Mutations in a nanobody designed against a Flammeovirgaceae DUF2911 domain-containing protein

Target sequence: MSKFRNHFTGILIISILIIQSSCQKASPSQSLSETINGVTVKIDYHSPSVKGRDVWGSLVPYNEVWRTGANEATTFEVDQLVLVNGKKLPAGKYALFTIPGENNWEVIFNQNWDQWGKYDYDKAKDQLRIKVSSQTGQTFTEQMTFEITKDGTITFKWEALSLQFEVKPAH

Starting nanobody sequence: QVQLVESGGGLVQAGGSLRLSCAASGFTLSGLIVAWYRQAPGKEREWVAAINDRRGETKYADSVKGRFTISRDNAKNTVYLQMNSLKPEDTAVYYCYVNGLPEYWGQGTQVTVSA

Structure prediction before any mutation:
């Protein structure tokens, strides 16, 4: 009798994923979490689709702060002090803003995690800014996607663009 | 055709009240963040208030807190701004704004507060 319950729990998890896939909103909420050598990293965002639009430099202007998605700003949470591309980021929850460039982006970790757009963005609350190179001509990604690997690589992909940064425990 | 149409502006004496409406057509406001901005003559456009649709949470600029209330009625595809205790410095064109991707702006409604 106990073995029966475990198999149905696994099936139920798969069914939840199928329901999420079949009930698609314009910019669906996404939540991911990964443990990187004992550090928990969580990213929550709203995932817009390309929908045949001209994205970079048009829908998402260059050289302007962007909430990195749709609706509420993307959030990035770590439960311990980490190094982000070798720079310290204290434990906490942050709004993850970006400043897109043609080849180079800024990634911004802002202390006011509950920001909804550039109109309530407060630069004075930036905890960390890092510069990352973007890669173009990548595999087309219709829905904006974040990925986290167990070795601490954070990848952002949308349209034909990707960029990455590394997260490691500080110790 | 995608539109945001503001209404309810006008002339009012200081201390009075107005209720602005923002009706959307061609798309649904459900699930979207809606905000009000205003622009006084010779000044830059400034944010006034915003409301989300996750928990109906609201945010206000300090200059209007306690006097203005933003609300939404998704069944009517409309967002409201109740403006109480109006002051001459509230005189501006008020714009409805949808914080989507893309962003949408209304054409604005004039509010004039006389001394």
């Amino acid at each position: 009798m106990s073995k029966f319950r475990n198999h149905f729990t696994g099936i139920l998890i798969i069914s939840i994923l199928i329901i999420q896939s079949s009930c698609q909103k314009a910019s669906p909420s996404q939540s991911l979490s990964e443990t990187i050598n004992g550090v928990t990293v969580k990213i929550d965002y709203h995932s817009p689709s390309v929908k045949g639009r001209d994205v970079w430099g048009s829908l998402v202007p260059y050289n302007e702060v962007w909430r990195t998605g749709a609706n509420e700003a993307t959030t990035f949470e770590v439960d311990q002090l980490v190094l982000v591309n070798g720079k310290k980021l204290p434990a906490g929850k942050y709004a993850l803003f970006t400043i897109p460039g043609e080849n180079n982006w800024e990634v911004i970790f802002n202390q006011n995690w509950d920001q909804w757009g550039k109109y309530d963005y407060d630069k004075a609350k930036d905890q960390l800014r890092i510069k990352v190179s973007s890669q173009t001509g990548q595999t087309f990604t219709e829905q904006m996607t974040f990925e986290i690997t167990k070795d601490g690589t954070i990848t952002f992909k949308w349209e034909a663009l990707s960029l990455q940064f590394e997260v490691k425990p500080a110790h | 055709q995608v539109q945001l149409v503001e209404s309810g502006g006008g002339l009012v004496q200081a201390g009075g009240s107005l209720r602005l409406s923002c009706a959307a057509s061609g798309f649904t406001l459900s699930g979207l963040i809606v905000a009000w901005y205003r622009q006084a003559p010779g000044k830059e456009r400034e944010w006034v208030a915003a409301i989300n649709d996750r928990r109906g949470e609201t945010k206000y600029a300090d200059s209007v807190k306690g006097r203005f209330t933003i609300s939404r009625d998704n069944a009517k595809n409309t967002v409201y701004l109740q403006m109480n205790s109006l002051k001459p410095e509230d005189t501006a064109v008020y714009y409805c704004y949808v914080n989507g991707l893309p962003e949408y702006w209304g054409q604005g409604t004039q509010v004039t507060v006389s001394a």

The site on the DUF2911 protein consisted mostly of loops. In the starting design, the nanobody's CDR1 and CDR2 faced target Asn71, Glu72 and Trp116, while CDR3 reached Arg67 and a largely hydrophobic patch formed by Pro48, Leu59 and Trp158. Numbering is sequential along each chain and follows no antibody scheme. All structures and effects on binding were computed, and none was measured. Mutations were made in the nanobody, and each mutant was compared with the reference, the best design up to that point.

The first mutant changed asparagine 52 to isoleucine in CDR2. Asn52 had hydrogen-bonded to target Glu72 and rested against Trp116. The mutant ranked worse than the starting design and could not be placed reliably on the target. Isoleucine has no side-chain hydrogen-bond donor, so it probably left the Glu72 carboxylate short of a partner.

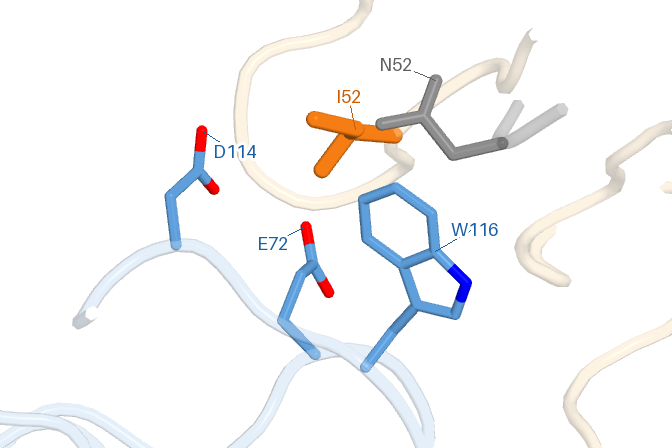
Asparagine 52 to isoleucine near target Glu72, Asp114 and Trp116, with the old side chain gray, the new one orange and target residues blue. In every panel, a dashed line is a polar contact in that particular model; the text goes by what most predictions agree on, which may be fewer bonds.

In CDR3, glycine 100 was mutated to tyrosine. The Gly100 backbone had hydrogen-bonded to target Arg67. Predicted affinity was essentially unchanged, and the reference was kept. The new ring and nanobody Leu32 both lay against target Ala26, but positions 99 and 100 lost their hydrogen bonds to Arg67. The gains and losses may have cancelled.

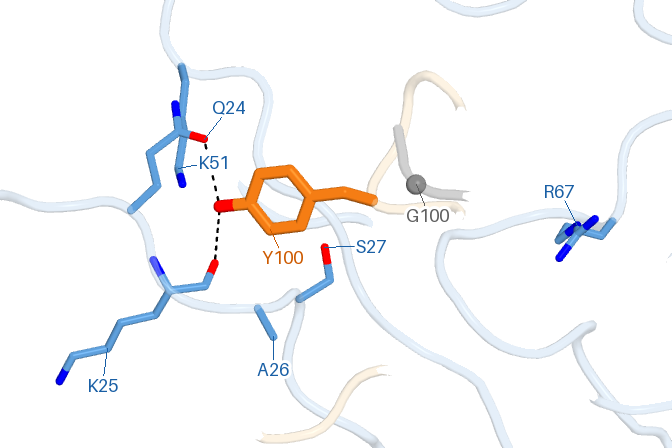
Glycine 100 to tyrosine, with target Ala26, Ser27 and Arg67.

Leucine 32, a CDR1 residue that only grazed target Asn71, was changed to histidine. This mutant scored about level with the reference and was not retained. Histidine formed a hydrogen bond to Asn71, which perhaps did little more than replace bonds to water.

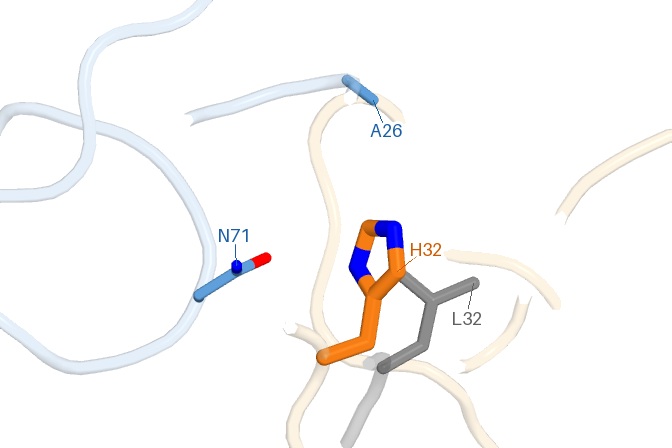
Leucine 32 to histidine beside target Ala26 and Asn71.

The next mutant combined glutamate 57 to tryptophan with lysine 59 to tyrosine in CDR2. Both original residues had lain against target Trp116, and Lys59 had also made a hydrogen bond to the Asp114 backbone and a salt bridge with Asp120. The mutant greatly underperformed in silico, and its binding mode was uncertain. Crowding around Trp116 and loss of the positive charge were both plausible causes, but the pair could not separate them.

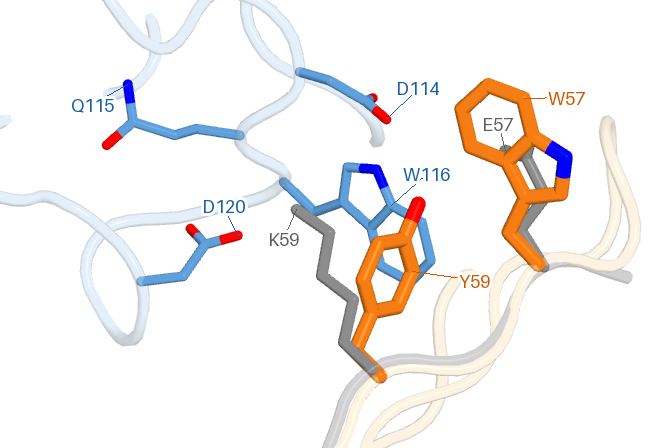
Glutamate 57 to tryptophan and lysine 59 to tyrosine, laid onto the reference pose near target Asp114, Trp116 and Asp120.

Leucine 101 to glutamate altered the CDR3 residue that sat against target Pro48, Leu59 and Trp158 and hydrogen-bonded to Arg53 through its backbone. Predicted affinity decreased, and no dependable model of the complex emerged. Burying a carboxylate among these nonpolar side chains was probably costly, even with Arg53 nearby.

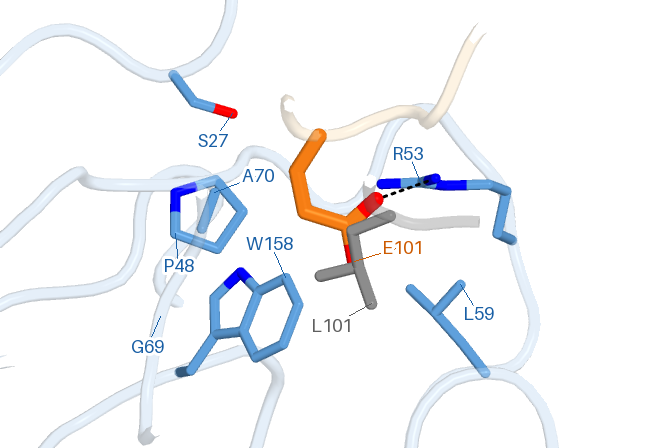
Leucine 101 to glutamate among target Pro48, Arg53, Leu59 and Trp158.

Asparagine 52, the partner of target Glu72 and neighbour of Trp116, was then mutated to leucine. The mutant scored far below the reference, and its position on the target was unresolved. That both leucine and isoleucine fared poorly suggested a need for a polar group facing Glu72.

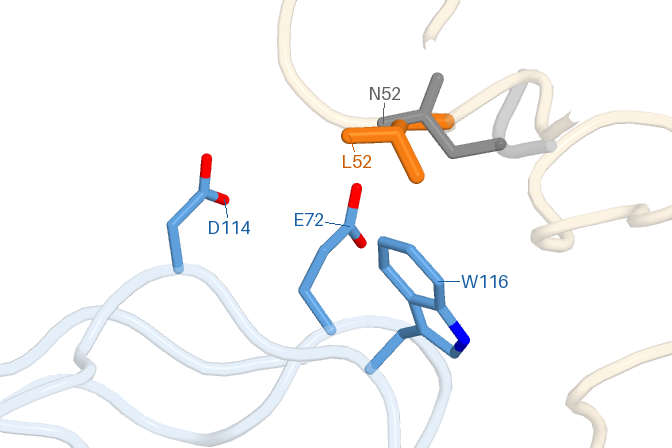
Asparagine 52 to leucine, with target Glu72, Asp114 and Trp116.

Leucine 32 to glutamine put a flexible amide in place of the slight contact with target Asn71. This mutant was expected to be a weaker binder and gave no trustworthy pose. Since histidine had been tolerated, polarity alone was an unlikely explanation, and the cause remained unclear.

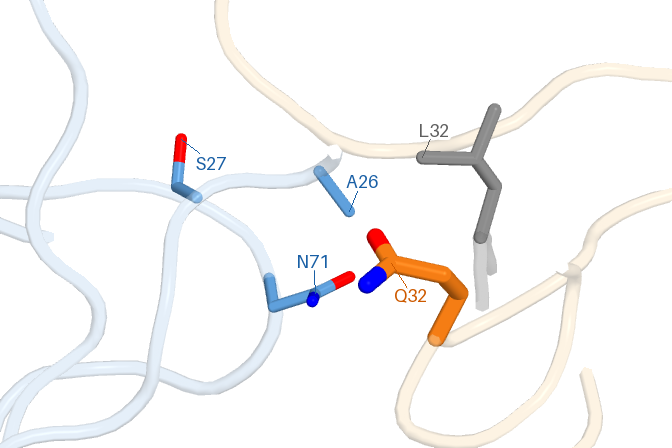
Leucine 32 to glutamine near target Ala26, Ser27 and Asn71.

Isoleucine 33 in CDR1, which touched target Asn71, Glu72 and Trp116, was changed to asparagine. The mutant outperformed the starting design in silico and became the reference. Asn33 stayed against Asn71 and Glu72, hydrogen-bonding to the former through its backbone and to the latter through its side chain. Nanobody Lys59 also gained a hydrogen bond to the Trp116 backbone, and Asn99 packed against target Arg67. The amide probably suited these polar surroundings better than a purely hydrocarbon side chain.

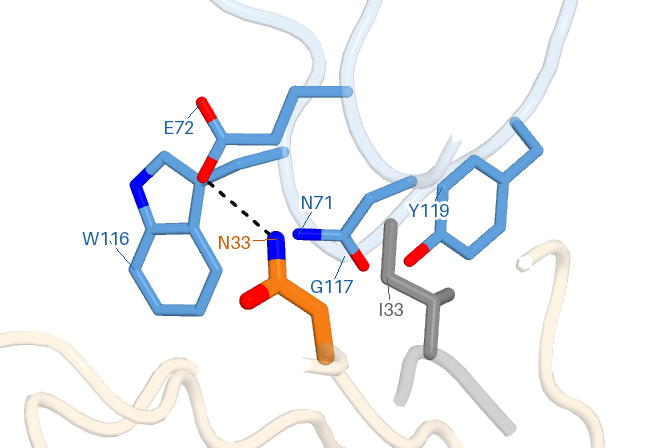
Isoleucine 33 to asparagine, with target Asn71, Glu72 and Trp116.

On this background, glutamate 57 to tryptophan was tested alone, replacing a side chain that leaned on target Trp116. The mutant ranked far worse, and its placement was unreliable. The indole may have been too bulky there, or the lost charge may have mattered. This mutation could have accounted for the earlier double mutant's decline, so the effect of tyrosine at position 59 stayed unknown.

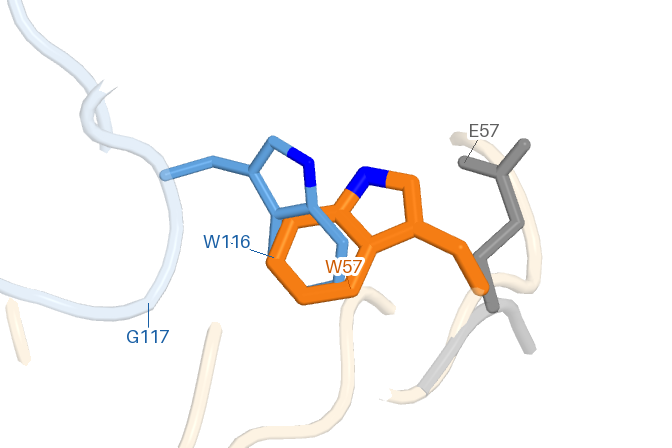
Glutamate 57 to tryptophan, laid onto the reference pose beside target Trp116 and Gly117.

Lysine 59 to arginine was paired with glycine 100 to aspartate. In the current reference, Lys59 formed a salt bridge with target Asp114, touched Trp116 and hydrogen-bonded to its backbone, whereas Gly100 merely brushed Ser27, Ala70 and Asn71. Predicted affinity increased, and both mutations were carried forward. Arg59 kept the lysine's contacts and added a hydrogen bond to the Asp114 backbone. Asp100 lay against target Ala26 and Ser27 and hydrogen-bonded to the serine's backbone and side chain. Nanobody Gly26 and Thr28 also made backbone-to-backbone bonds with target Gln24, against which Phe27 settled. Engaging this stretch of the target may have helped, but neither mutation could be credited alone.

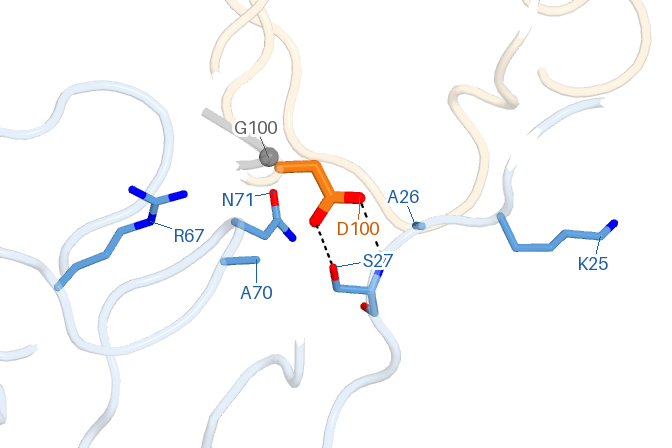
Glycine 100 to aspartate, with target Ala26, Ser27, Ala70 and Asn71.

Leucine 101 was next changed to isoleucine. The leucine now contacted target Trp66 as well as Pro48, Leu59 and Trp158. The mutant was expected to be a much weaker binder. Ile101 kept those contacts and the backbone bond to Arg53, and added Gly69 and Ala70. However, nanobody Asp100 lost its hold on target Ala26 and the Ser27 backbone, and Phe27 left Gln24. Branching closer to the backbone may have displaced the neighbouring residues, implying that shape mattered here as well as hydrophobicity.

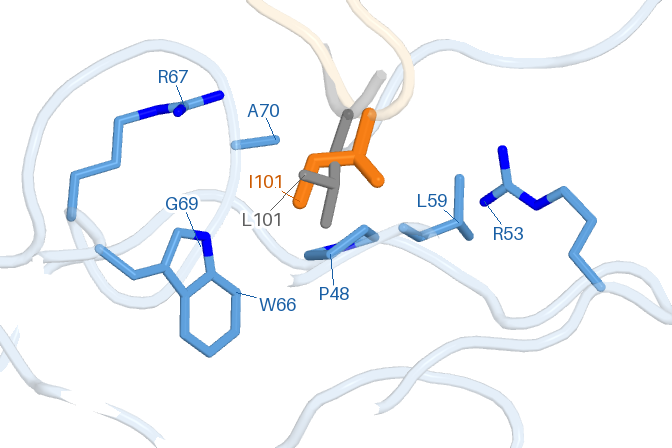
Leucine 101 to isoleucine among target Pro48, Leu59, Trp66, Gly69 and Ala70.

Asparagine 33 to tryptophan replaced a residue that hydrogen-bonded to target Asn71 and Glu72 and by now also touched Trp116. The mutant scored above the reference and succeeded it. Trp33 gave up the Glu72 bond but kept its backbone bond to Asn71, gained bonds to that residue's backbone and side chain, and spread across Asn71, Glu72, Trp116 and Gly117. A broad ring carrying a hydrogen-bond donor appeared to suit this mixed surface, outweighing the contacts that nanobody Thr28 and Tyr97 lost with target Lys25 and Tyr119.

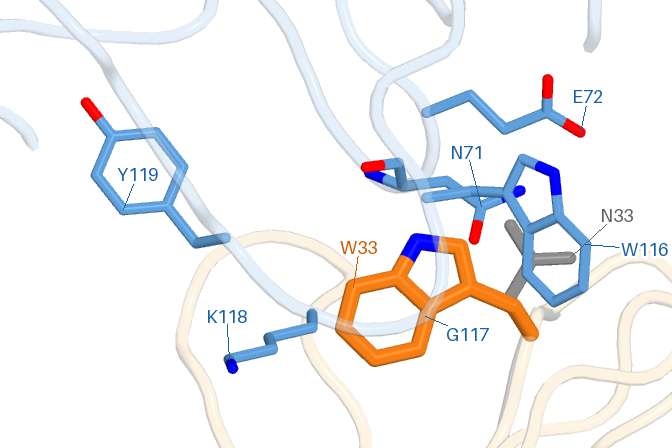
Asparagine 33 to tryptophan, with target Asn71, Glu72, Trp116 and Gly117.

Leucine 32, which in this reference nestled against target Ala26 and Asn71, was mutated to alanine. Predicted affinity decreased sharply. Ala32 scarcely reached Ala26, the backbones of nanobody Gly31 and Trp33 lost their bonds to Asn71, and framework Trp47 lost its bond to target Gly117. New contacts from nanobody Phe27 and Asn99 did not compensate. Leucine's bulk probably helped seat CDR1, a role that histidine's ring might have filled earlier more readily than a flexible glutamine.

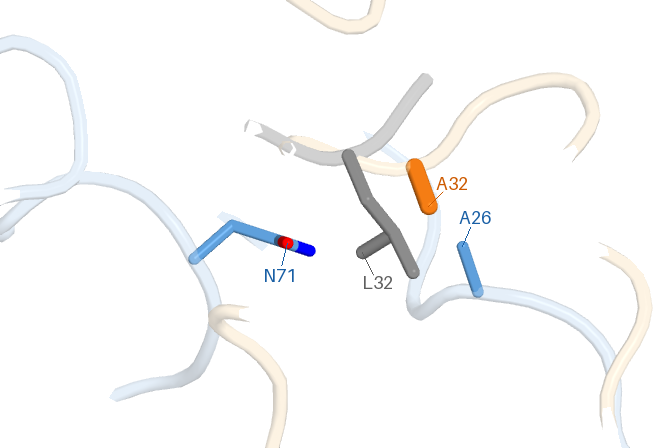
Leucine 32 to alanine beside target Ala26 and Asn71.

Phenylalanine 27 to serine removed the CDR1 ring that rested on target Gln24. The mutant underperformed by a wide margin in silico. Ser27 of the nanobody hydrogen-bonded to the Gln24 backbone, but the whole pose shifted. Nanobody Trp33 and Trp47 lost their contacts with target Gly117, and Trp47 moved from Lys118 onto Trp116. Phenylalanine at this position often supports the CDR1 fold, which might explain such distant effects.

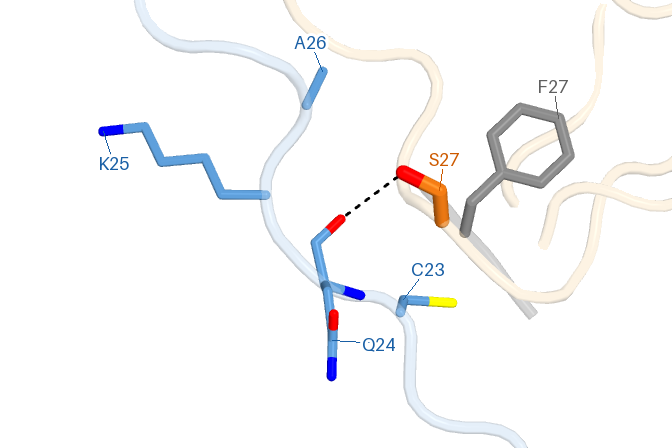
Phenylalanine 27 to serine, with target Cys23, Gln24, Lys25 and Ala26.

Tryptophan 33 to isoleucine restored the starting residue in place of the ring that bonded to target Asn71 and spanned Glu72, Trp116 and Gly117. The mutant ranked far worse. Ile33 retained its backbone bond to Asn71 and much of the packing, but made no side-chain hydrogen bonds and fell short of Gly117. Nanobody Trp47 and Ala50 also lost Gly117, and Arg59 lost its bond to the Trp116 backbone. Tryptophan's reach and polarity thus seemed to support the surrounding interface.

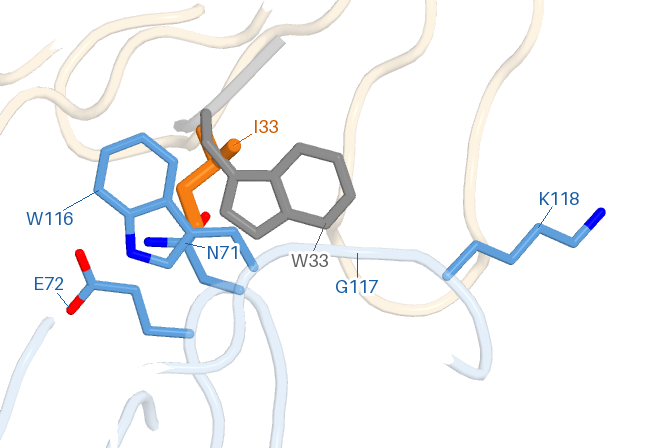
Tryptophan 33 to isoleucine near target Asn71, Glu72, Trp116 and Gly117.

Arginine 54 in CDR2, which formed salt bridges with target Glu72 and Asp114, was changed to lysine. The mutant ranked about the same, and arginine was retained. Lys54 paired only with Glu72, suggesting that the bridge from this position to Asp114 added little.

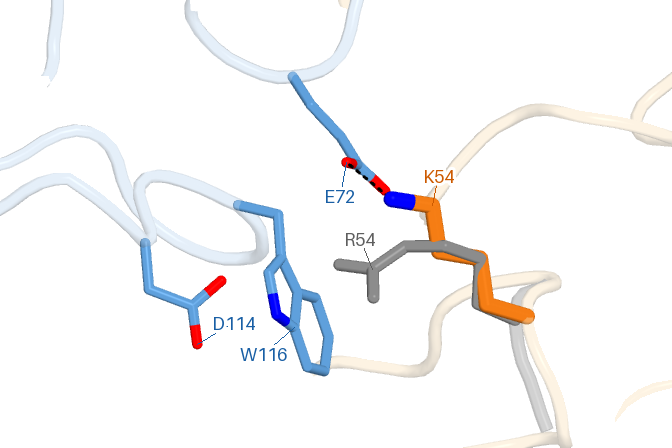
Arginine 54 to lysine, with target Glu72, Asp114 and Trp116.

The best design overall carried isoleucine 33 to tryptophan, lysine 59 to arginine and glycine 100 to aspartate. It ranked far better than the starting design, and its interface was predicted with confidence.

Final nanobody sequence: QVQLVESGGGLVQAGGSLRLSCAASGFTLSGLWVAWYRQAPGKEREWVAAINDRRGETRYADSVKGRFTISRDNAKNTVYLQMNSLKPEDTAVYYCYVNDLPEYWGQGTQVTVSA

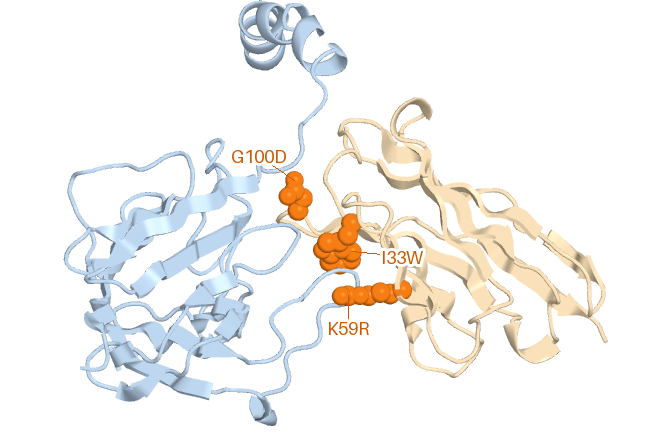
The whole final complex, with the target pale blue, the nanobody pale orange and the side chains that differ from the start as orange spheres.

Taken together, the predictions favored a nanobody anchored at three regions of this target. At target Asn71, Glu72 and Trp116, they favored a large aromatic hydrogen-bond donor at nanobody position 33 and a small polar asparagine at 52, with arginine or lysine serving equally at 54. At the patch formed by target Pro48, Leu59 and Trp158, they favored leucine at 101. Along the target stretch from Gln24 to Ser27, they favored phenylalanine at 27 and leucine at 32, where histidine was tolerated in the starting design. Arg59, facing target Asp114, and Asp100, facing target Ser27, were supported only as a pair. The predictions argued against aliphatic side chains at 33 and 52, tryptophan at 57, glutamate or isoleucine at 101, serine at 27, and alanine or glutamine at 32.